The target is a bacterial RidA family protein: MANHDIDFLPDPDPESISSDVAGFGGLLVSTQIPTRADGSLELGDIVEQSECTLQALKTALEKAGSGMDRVLHLTIYLTDMADRAAFNEVYQRFFSKPWPVRAAVGVAALAVPGMRVEVTAMAARV

The starting antibody Fv, with its heavy (H:) and light (L:) chains each numbered sequentially: VH: EVQLVQSGPELKKPGASVKVSCKASGYTIDKIAINWVRQAPGQGLEWMGWIIGDGGKTTYADDFKGRFVFSLDTSVSTAYLQISSLKAEDTAVYYCERWYRKSNWGQGTLVTVSS VL: DIQVTQSPSSLSASVGDRVTITCITSTDVKKSLNWYQQKPGKVPKLLISGASNLQPGVPSRFSGSGSGTDFTLTISSLQPEDVATYYCLQYRNNLRTFGQGTKVEIK

A model of the two together, with the target as the first chain:
């Protein structure tokens, strides 16, 4: 097949212009926003949004045959860097040693008004 | 294109049961929650609850716990609403709706309960 | 349960008028509030999500504002095709609550 070493787990919305997870060989990449299990956005406080976003990442990686314990790198986009401490408290409930590599970055805005956090992960395939 | 196509209107007597179907096309039904919404004649919208097929999780609004049961059959991409022990006040249009960043509504199913 | 009170219950306005509809929630829902339009005999249509995010294909005369407990849908210049009933929906948690609706008519 033309894309033998590349595969995708599609976004649940078929009109979406992005995939839920993309894979190349032993590497998976996923970007997640605070999407609840029912598809609505979590627009609560940073704790609620962080829990929702990290749970969405966990779910996506597990469906792709991986897990949070296999994340190599996590990029964390925050609209307010004052939220970083609260994000870190939630993060420690989803990850443990050995920790992934991390970058926490402040941005002027994310795609949806009210969204405070977005994450991108690179993970090892099982 | 995402579409939700519901079963046709039902005329029932009090005490009977009804099963409304909502067939999804254009996506995998077990990945996105299906909401059920009721609208009695001349009245507003009432959220009844939702079901997501990944694990069969359901949530019901308080007024809809008991006689109202949501289910999915993923083999035919169809969600169901079953109403048992029908009462006259169950007369309404019942909508299925999915909302994953966009909102798609079924055309509605009129259930009429009369003696 | 989060209660949602929508006002007014109905209104009549002229073409070109600015129309405002309000939605008040019993508790802080942050920005977790949607606005829907239901034209006579039609299914509901999502206009605005997350208090202020205008959906694709919705005319720019529609706007939403607010956060917390007080929310407003505004039609800057009412058009004949805007005759409909408008609903807000809160979705702060796993439960959802519609407002009772506002019927908009042209006088």
């Amino acid at each position: 097949m033309a894309n033998h070493d590349i595969d995708f787990l599609p976004d649940p919305d078929p009109e979406s212009i992005s995939s839920d997870v993309a894979g190349f060989g032993g590497l998976l990449v996923s970007t997640q926003i605070p999407t609840r299990a029912d598809g609505s956005l979590e627009l609560g406080d940073i704790v609620e949004q962080s829990e929702c976003t990290l749970q969405a990442l966990k779910t996506a990686l597990e469906k792709a045959g991986s897990g949070m314990d296999r994340v190599l790198h996590l990029t964390i986009y925050l609209t307010d860097m004052a939220d970083r401490a609260a994000f870190n408290e939630v993060y420690q409930r989803f990850f443990s040693k050995p920790w992934p590599v991390r970058a926490a970055v402040g941005v002027a805005a994310l795609a949806v008004p009210g969204m405070r956090v977005e994450v991108t992960a690179m993970a090892a395939r099982v | 294109e995402v579409q939700l196509v519901q079963s046709g209107p039902e005329l029932k007597k009090p005490g009977a049961s009804v099963k409304v179907s909502c067939k999804a096309s254009g996506y995998t039904i077990d990945k996105i929650a299906i909401n059920w919404v009721r609208q009695a004649p001349g009245q507003g919208l009432e959220w009844m609850g939702w079901i997501i097929g990944d694990g069969g999780k359901t949530t019901y609004a308080d007024d809809f716990k008991g006689r109202f049961v949501f289910s999915l059959d993923t083999s035919v991409s169809t969600a169901y609403l079953q109403i048992s022990s029908l009462k006259a006040e169950d007369t309404a249009v019942y909508y299925c709706e999915r909302w994953y960043r966009k909102s798609n509504w079924g055309q509605g199913t009129l259930v009429t309960v009369s003696s | 349960d989060i209660q949602v009170t929508q006002s007014p219950s109905s209104l009549s306005a002229s073409v070109g008028d600015r129309v405002t509809i309000t939605c008040i929630t019993s508790t802080d829902v942050k920005k977790s509030l949607n606005w829907y339009q239901q034209k006579p005999g039609k299914v509901p249509k999502l206009l605005i999500s997350g208090a202020s995010n205008l959906q694709p294909g919705v005319p720019s005369r529609f706007s939403g504002s607010g956060s917390g407990t007080d929310f407003t849908l505004t039609i800057s210049s009412l058009q004949p095709e805007d005759v409909a009933t408008y609903y807000c929906l809160q979705y702060r948690n796993n439960l959802r609550t519609f407002g009772q609706g506002t019927k908009v008519e042209i006088k």

All structures and binding effects described here are computed, and none is measured.

## Step 1: H:100, H:101, L:50

Problem: Would H:Y100->E / H:R101->Q / L:G50->E make predicted binding worse or better than that of the starting design, our first reference?

Solution: Much worse, and the variant cannot be placed reliably. In the reference's CDR-H3, H:Y100 rests against target residues (written without a prefix) P12, D13, T35 and G39, while H:R101 forms a salt bridge with D11 and a hydrogen bond to T35. L:G50 only grazes L43. Losing a ring and a positive charge while adding acids probably suits this acidic surface poorly, though the effects cannot be separated. The reference stays.

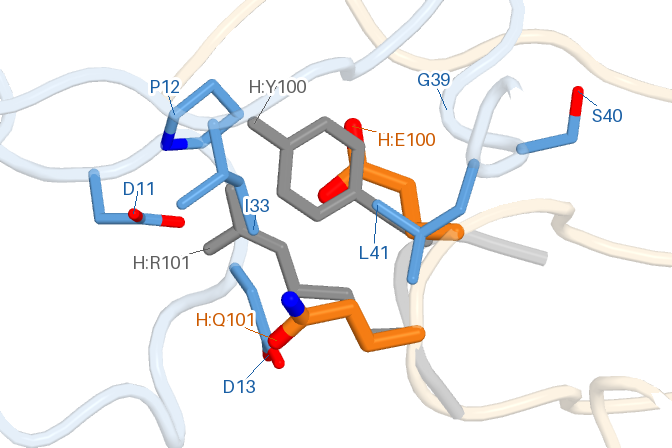
H:Y100->E / H:R101->Q laid onto the reference pose near D11, P12, D13 and G39, with old side chains gray, new ones orange and target residues blue. The close-ups each come from a single predicted structure, whose polar contacts are dashed; the description keeps to bonds found in a majority of the models.

## Step 2: H:54, H:98, H:100

Problem: What is the expected binding outcome of H:D54->A / H:R98->Q / H:Y100->F?

Solution: Probably greatly diminished binding, with no dependable pose. H:D54 has no lasting target contact, but H:R98 pairs with D13, a salt bridge that glutamine cannot make. Phenylalanine keeps the ring of H:Y100 and drops its hydroxyl. The lost charge is a plausible cause, although it is not tested alone. None of these substitutions is kept.

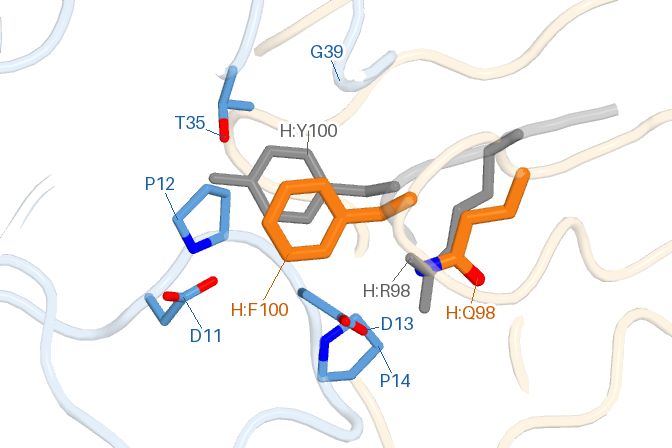
H:Y100->F / H:R98->Q beside P12, D13, T35 and G39.

## Step 3: H:102

Problem: After H:K102->R, is the binder predicted to hold the target more or less avidly?

Solution: More avidly, it seems. The CDR-H3 lysine forms a salt bridge with E15, whereas arginine bridges both D13 and E15 and also lies against E15. Its broad guanidinium group appears well suited to spanning neighboring acids. Although L:N93 loses a backbone hydrogen bond to R36, this variant becomes the reference.

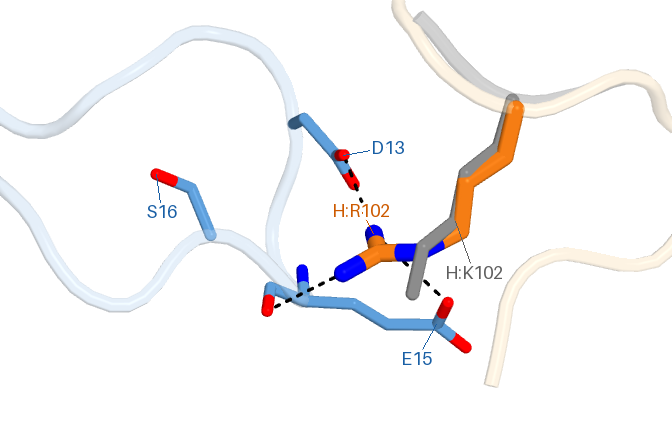
H:K102->R with D13, E15 and S16.

## Step 4: L:52, L:91

Problem: Say whether L:S52->P / L:Y91->L raises predicted binding.

Solution: It doesn't; it lowers it sharply, leaving the pose uncertain. L:Y91 in CDR-L3 makes a backbone hydrogen bond to R36 and sits against S40, while L:S52 just brushes P113. Leucine may fail to fill the ring's space, or proline may distort CDR-L2. The reference is unchanged.

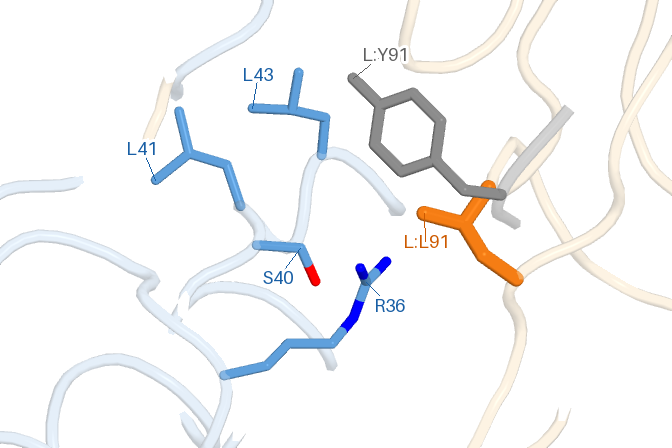
L:Y91->L among R36, S40, L41 and L43.

## Step 5: L:92

Problem: Does L:R92->M give better predicted affinity than the reference has?

Solution: No, far poorer affinity, and no trustworthy pose emerges. L:R92 forms salt bridges with E42 and E48 and a backbone hydrogen bond to R36. Methionine keeps a long side chain but has no charge, so this lone substitution suggests that the acidic patch favors a positive partner. Arginine stays.

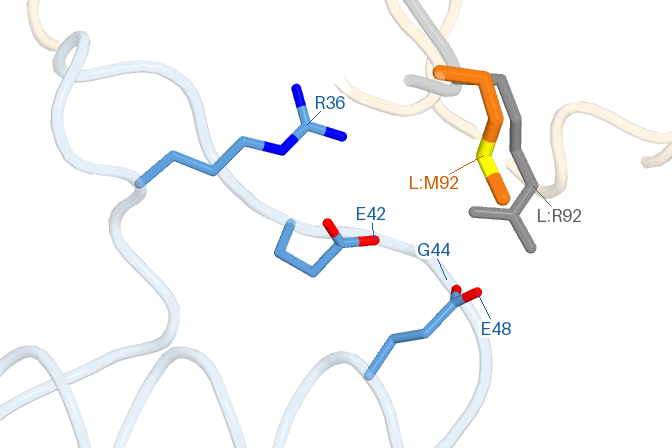
L:R92->M near R36, E42 and E48.

## Step 6: L:32

Problem: Is the L:S32->M variant expected to bind the target worse?

Solution: No, better. The small CDR-L1 serine makes only glancing contact with R36 and L43. Methionine reaches far enough to nestle against E42 and L43, and the added nonpolar contact apparently outweighs the loss of the salt bridge between L:R92 and E42. This is the new reference.

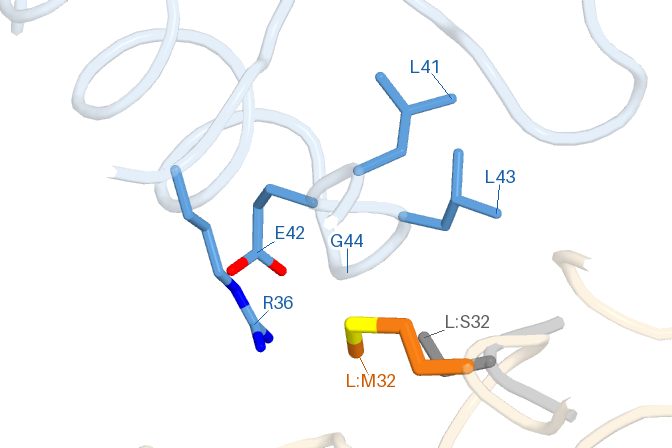
L:S32->M with R36, E42 and L43.

## Step 7: H:52, H:99, L:92

Problem: Hypothetically, would H:I52->L / H:W99->L / L:R92->K worsen or improve modelled binding?

Solution: It would improve it. In CDR-H2, H:L52 keeps the isoleucine's contact with A37 and adds D38. H:L99 gives up the tryptophan's contact with S40 and only skims D38 and G39. L:K92 retains the backbone hydrogen bond to R36 but loses the bridge to E48. Unlike methionine in step 5, it stays positive, so charge may matter more there than a particular salt bridge. These contacts do not readily explain the gain. All three substitutions carry forward.

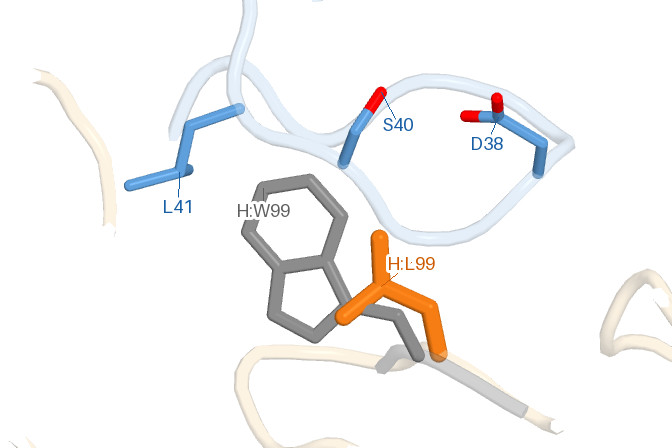
H:W99->L next to D38, S40 and L41.

## Step 8: L:52, L:53, L:96

Problem: What binding outcome is predicted for L:S52->A / L:N53->L / L:R96->K?

Solution: Probably improved binding. In CDR-L2, serine and asparagine scarcely reach P113 and V112, whereas L:A52 settles against P113 and L:L53 against V112. L:K96 preserves the arginine's salt bridge with D38, and H:L99 now meets S40. Matching nonpolar side chains to a nonpolar target loop is a likely explanation, though the credit belongs to the set, which enters the reference.

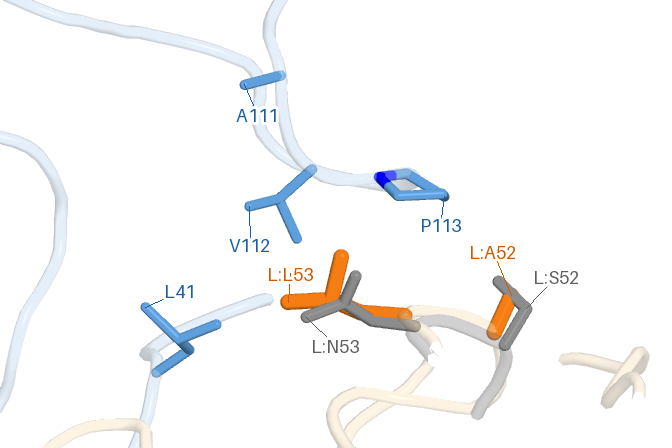
L:N53->L / L:S52->A facing V112 and P113.

## Step 9: L:32

Problem: After L:M32->S, should the modelled binder grip more or less avidly?

Solution: Far less avidly, it seems. Serine makes a hydrogen bond to R36, and L:K92 gains a salt bridge with E48, but the methionine's contacts with E42 and L43 vanish. This reversal of step 6 supports the inference that covering that surface is worth more than the polar contacts gained. L:M32 stays.

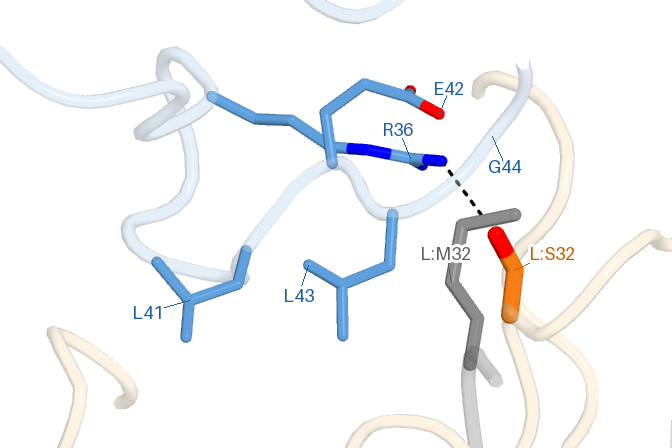
L:M32->S beside R36, E42 and L43.

## Step 10: H:32, H:98, L:32

Problem: Say whether H:I32->A / H:R98->G / L:M32->R raises computed binding.

Solution: It doesn't; it lowers it greatly, and the pose is unresolved. In the reference, H:I32 leans on P12, H:R98 bridges D13 and hydrogen-bonds to the P12 backbone, and L:M32 covers E42 and L43. Glycine removes the H:R98 side chain altogether, and arginine brings a charge toward nonpolar L43. Either could be costly, but no substitution is isolated. The reference stands.

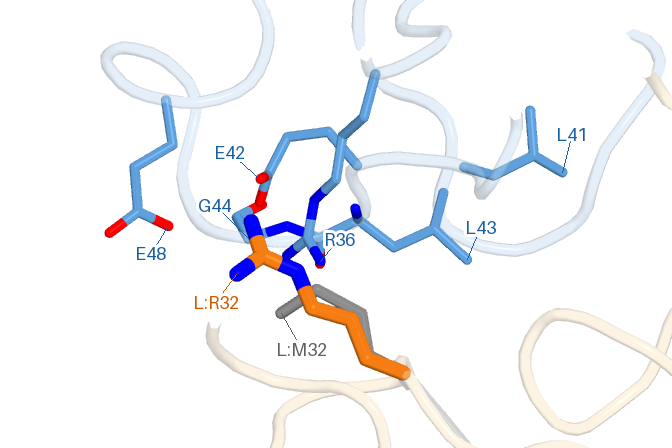
L:M32->R laid onto the reference pose near R36, E42, L43 and E48.

## Step 11: H:100, L:52, L:91

Problem: Does H:Y100->Q / L:A52->L / L:Y91->W beat the reference in predicted affinity?

Solution: No, its affinity is much poorer. H:Q100 keeps contact with D13 but loses P12, T35 and G39. L:L52 touches P113 as alanine does. L:W91 keeps the backbone hydrogen bond to R36 and reaches L43, but lacks the tyrosine's hydrogen bond to the L41 backbone and its packing against R36.

Elsewhere, H:I32 leaves P12, H:R101 loses a backbone hydrogen bond with G39, and H:R102 loses its bridge to D13. New contacts from H:V2 to E15, H:K31 to P12 and L:K30 to L43 apparently cannot offset a loosened CDR-H3. The set is discarded.

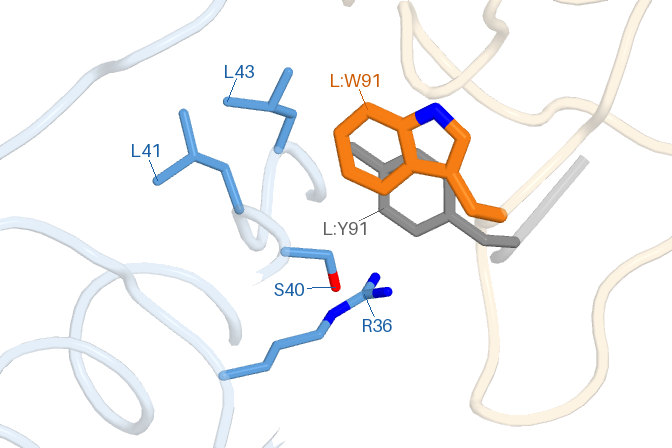
L:Y91->W among R36, S40, L41 and L43.

## Step 12: H:102, L:91, L:96

Problem: Is the H:R102->A / L:Y91->T / L:K96->Y variant predicted to bind worse?

Solution: Yes, far worse, with no reliable placement. Alanine cannot reproduce the H:R102 salt bridges with D13 and E15, nor can tyrosine replace the L:K96 bridge to D38. Threonine is probably too short to span R36, S40 and L41 as L:Y91 does. Any of these losses could contribute, and the reference is retained.

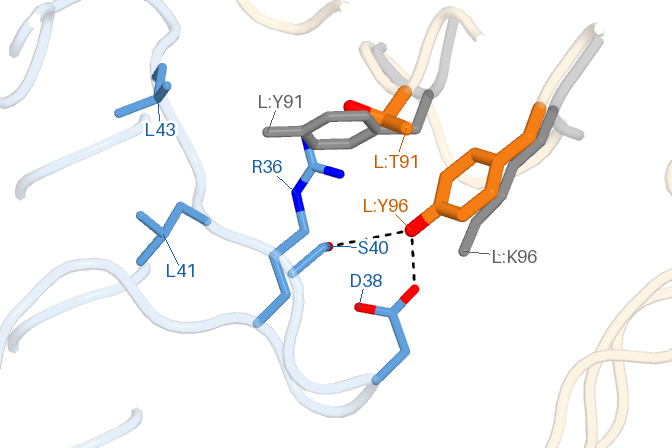
L:Y91->T / L:K96->Y near R36, D38, S40 and L41.

## Step 13: L:31, L:95

Problem: Would L:K31->M / L:L95->P make expected binding worse or better?

Solution: Better. In CDR-L1, lysine lies against L43 and G114, while methionine lies against L43 and P113, plausibly a better setting for an uncharged chain. Position L:95 has no persistent target contact with either residue, though proline could stiffen CDR-L3. L:K30 loses contact with G44, and L:Y91 no longer presses against R36. Both substitutions join the reference.

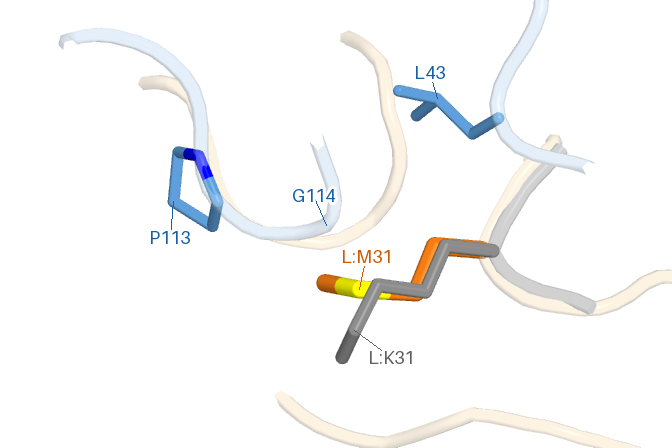
L:K31->M with L43, P113 and G114.

## Step 14: H:30, H:31, H:32, H:57

Problem: What is the expected effect on binding of H:D30->R / H:K31->D / H:I32->A / H:K57->E?

Solution: Probably improved binding. In CDR-H1, H:K31 sits against K63, a like charge on a target helix. Aspartate turns this into a salt bridge and also touches P12, which H:A32 no longer reaches. Positions H:30 and H:57 make no stable target contact before or after.

H:Y27 gains contact with P14, and H:W50 meets and hydrogen-bonds to D38. Meanwhile H:Y100 loses G39, H:R101 its bridge to D11, and H:R102 its hydrogen bond to the E15 backbone. The charge reversal at H:31 is an appealing explanation but is not isolated. All four substitutions are kept.

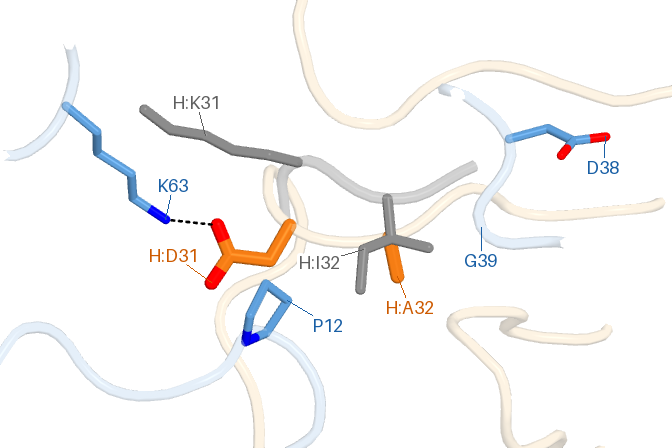
H:K31->D / H:I32->A near P12 and K63.

## What the predictions favor

The step 14 design is the best overall, with a confidently modelled interface and much better predicted binding than the start: VH: EVQLVQSGPELKKPGASVKVSCKASGYTIRDAAINWVRQAPGQGLEWMGWILGDGGETTYADDFKGRFVFSLDTSVSTAYLQISSLKAEDTAVYYCERLYRRSNWGQGTLVTVSS VL: DIQVTQSPSSLSASVGDRVTITCITSTDVKMMLNWYQQKPGKVPKLLISGAALLQPGVPSRFSGSGSGTDFTLTISSLQPEDVATYYCLQYKNNPKTFGQGTKVEIK

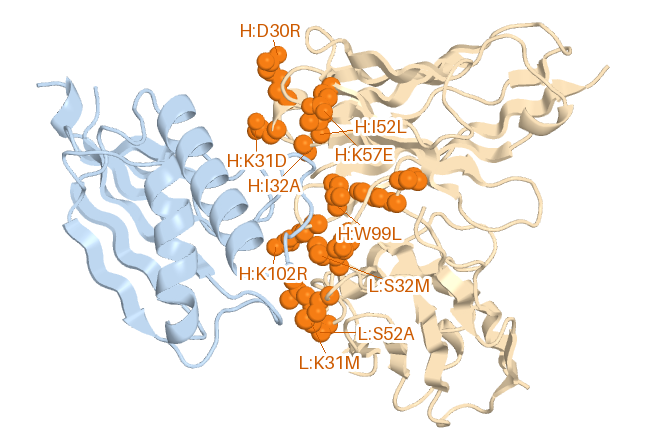
The whole final complex, with the target pale blue, the binder pale orange and side chains that differ from the start as orange spheres.

On this site, made mostly of loops, the predictions favor positive side chains facing the acids. The best support is for arginine at H:102, spanning D13 and E15, and for arginine or lysine at L:92, near E42 and E48. L:K96 pairs with D38, and H:R101 hydrogen-bonds to T35 and G39. The target's K63 instead appears to suit an acid at H:31.

They also favor nonpolar cover for L43, V112 and P113. Methionine at L:32 has the clearest evidence, while L:M31, L:A52 and L:L53 arrive in groups of substitutions. H:W50, H:L52 and H:L99 enclose the stretch from A37 to S40.

Tyrosine is the safest choice at H:100, against P12, D13 and T35, and at L:91, against S40 and L41. Every variant replacing either one, or H:R98, is predicted to bind far worse, though each carries other substitutions too. Above all, the predictions advise against trading the charge at L:92 for methionine or shrinking L:32 to serine, even when the latter brings a new hydrogen bond.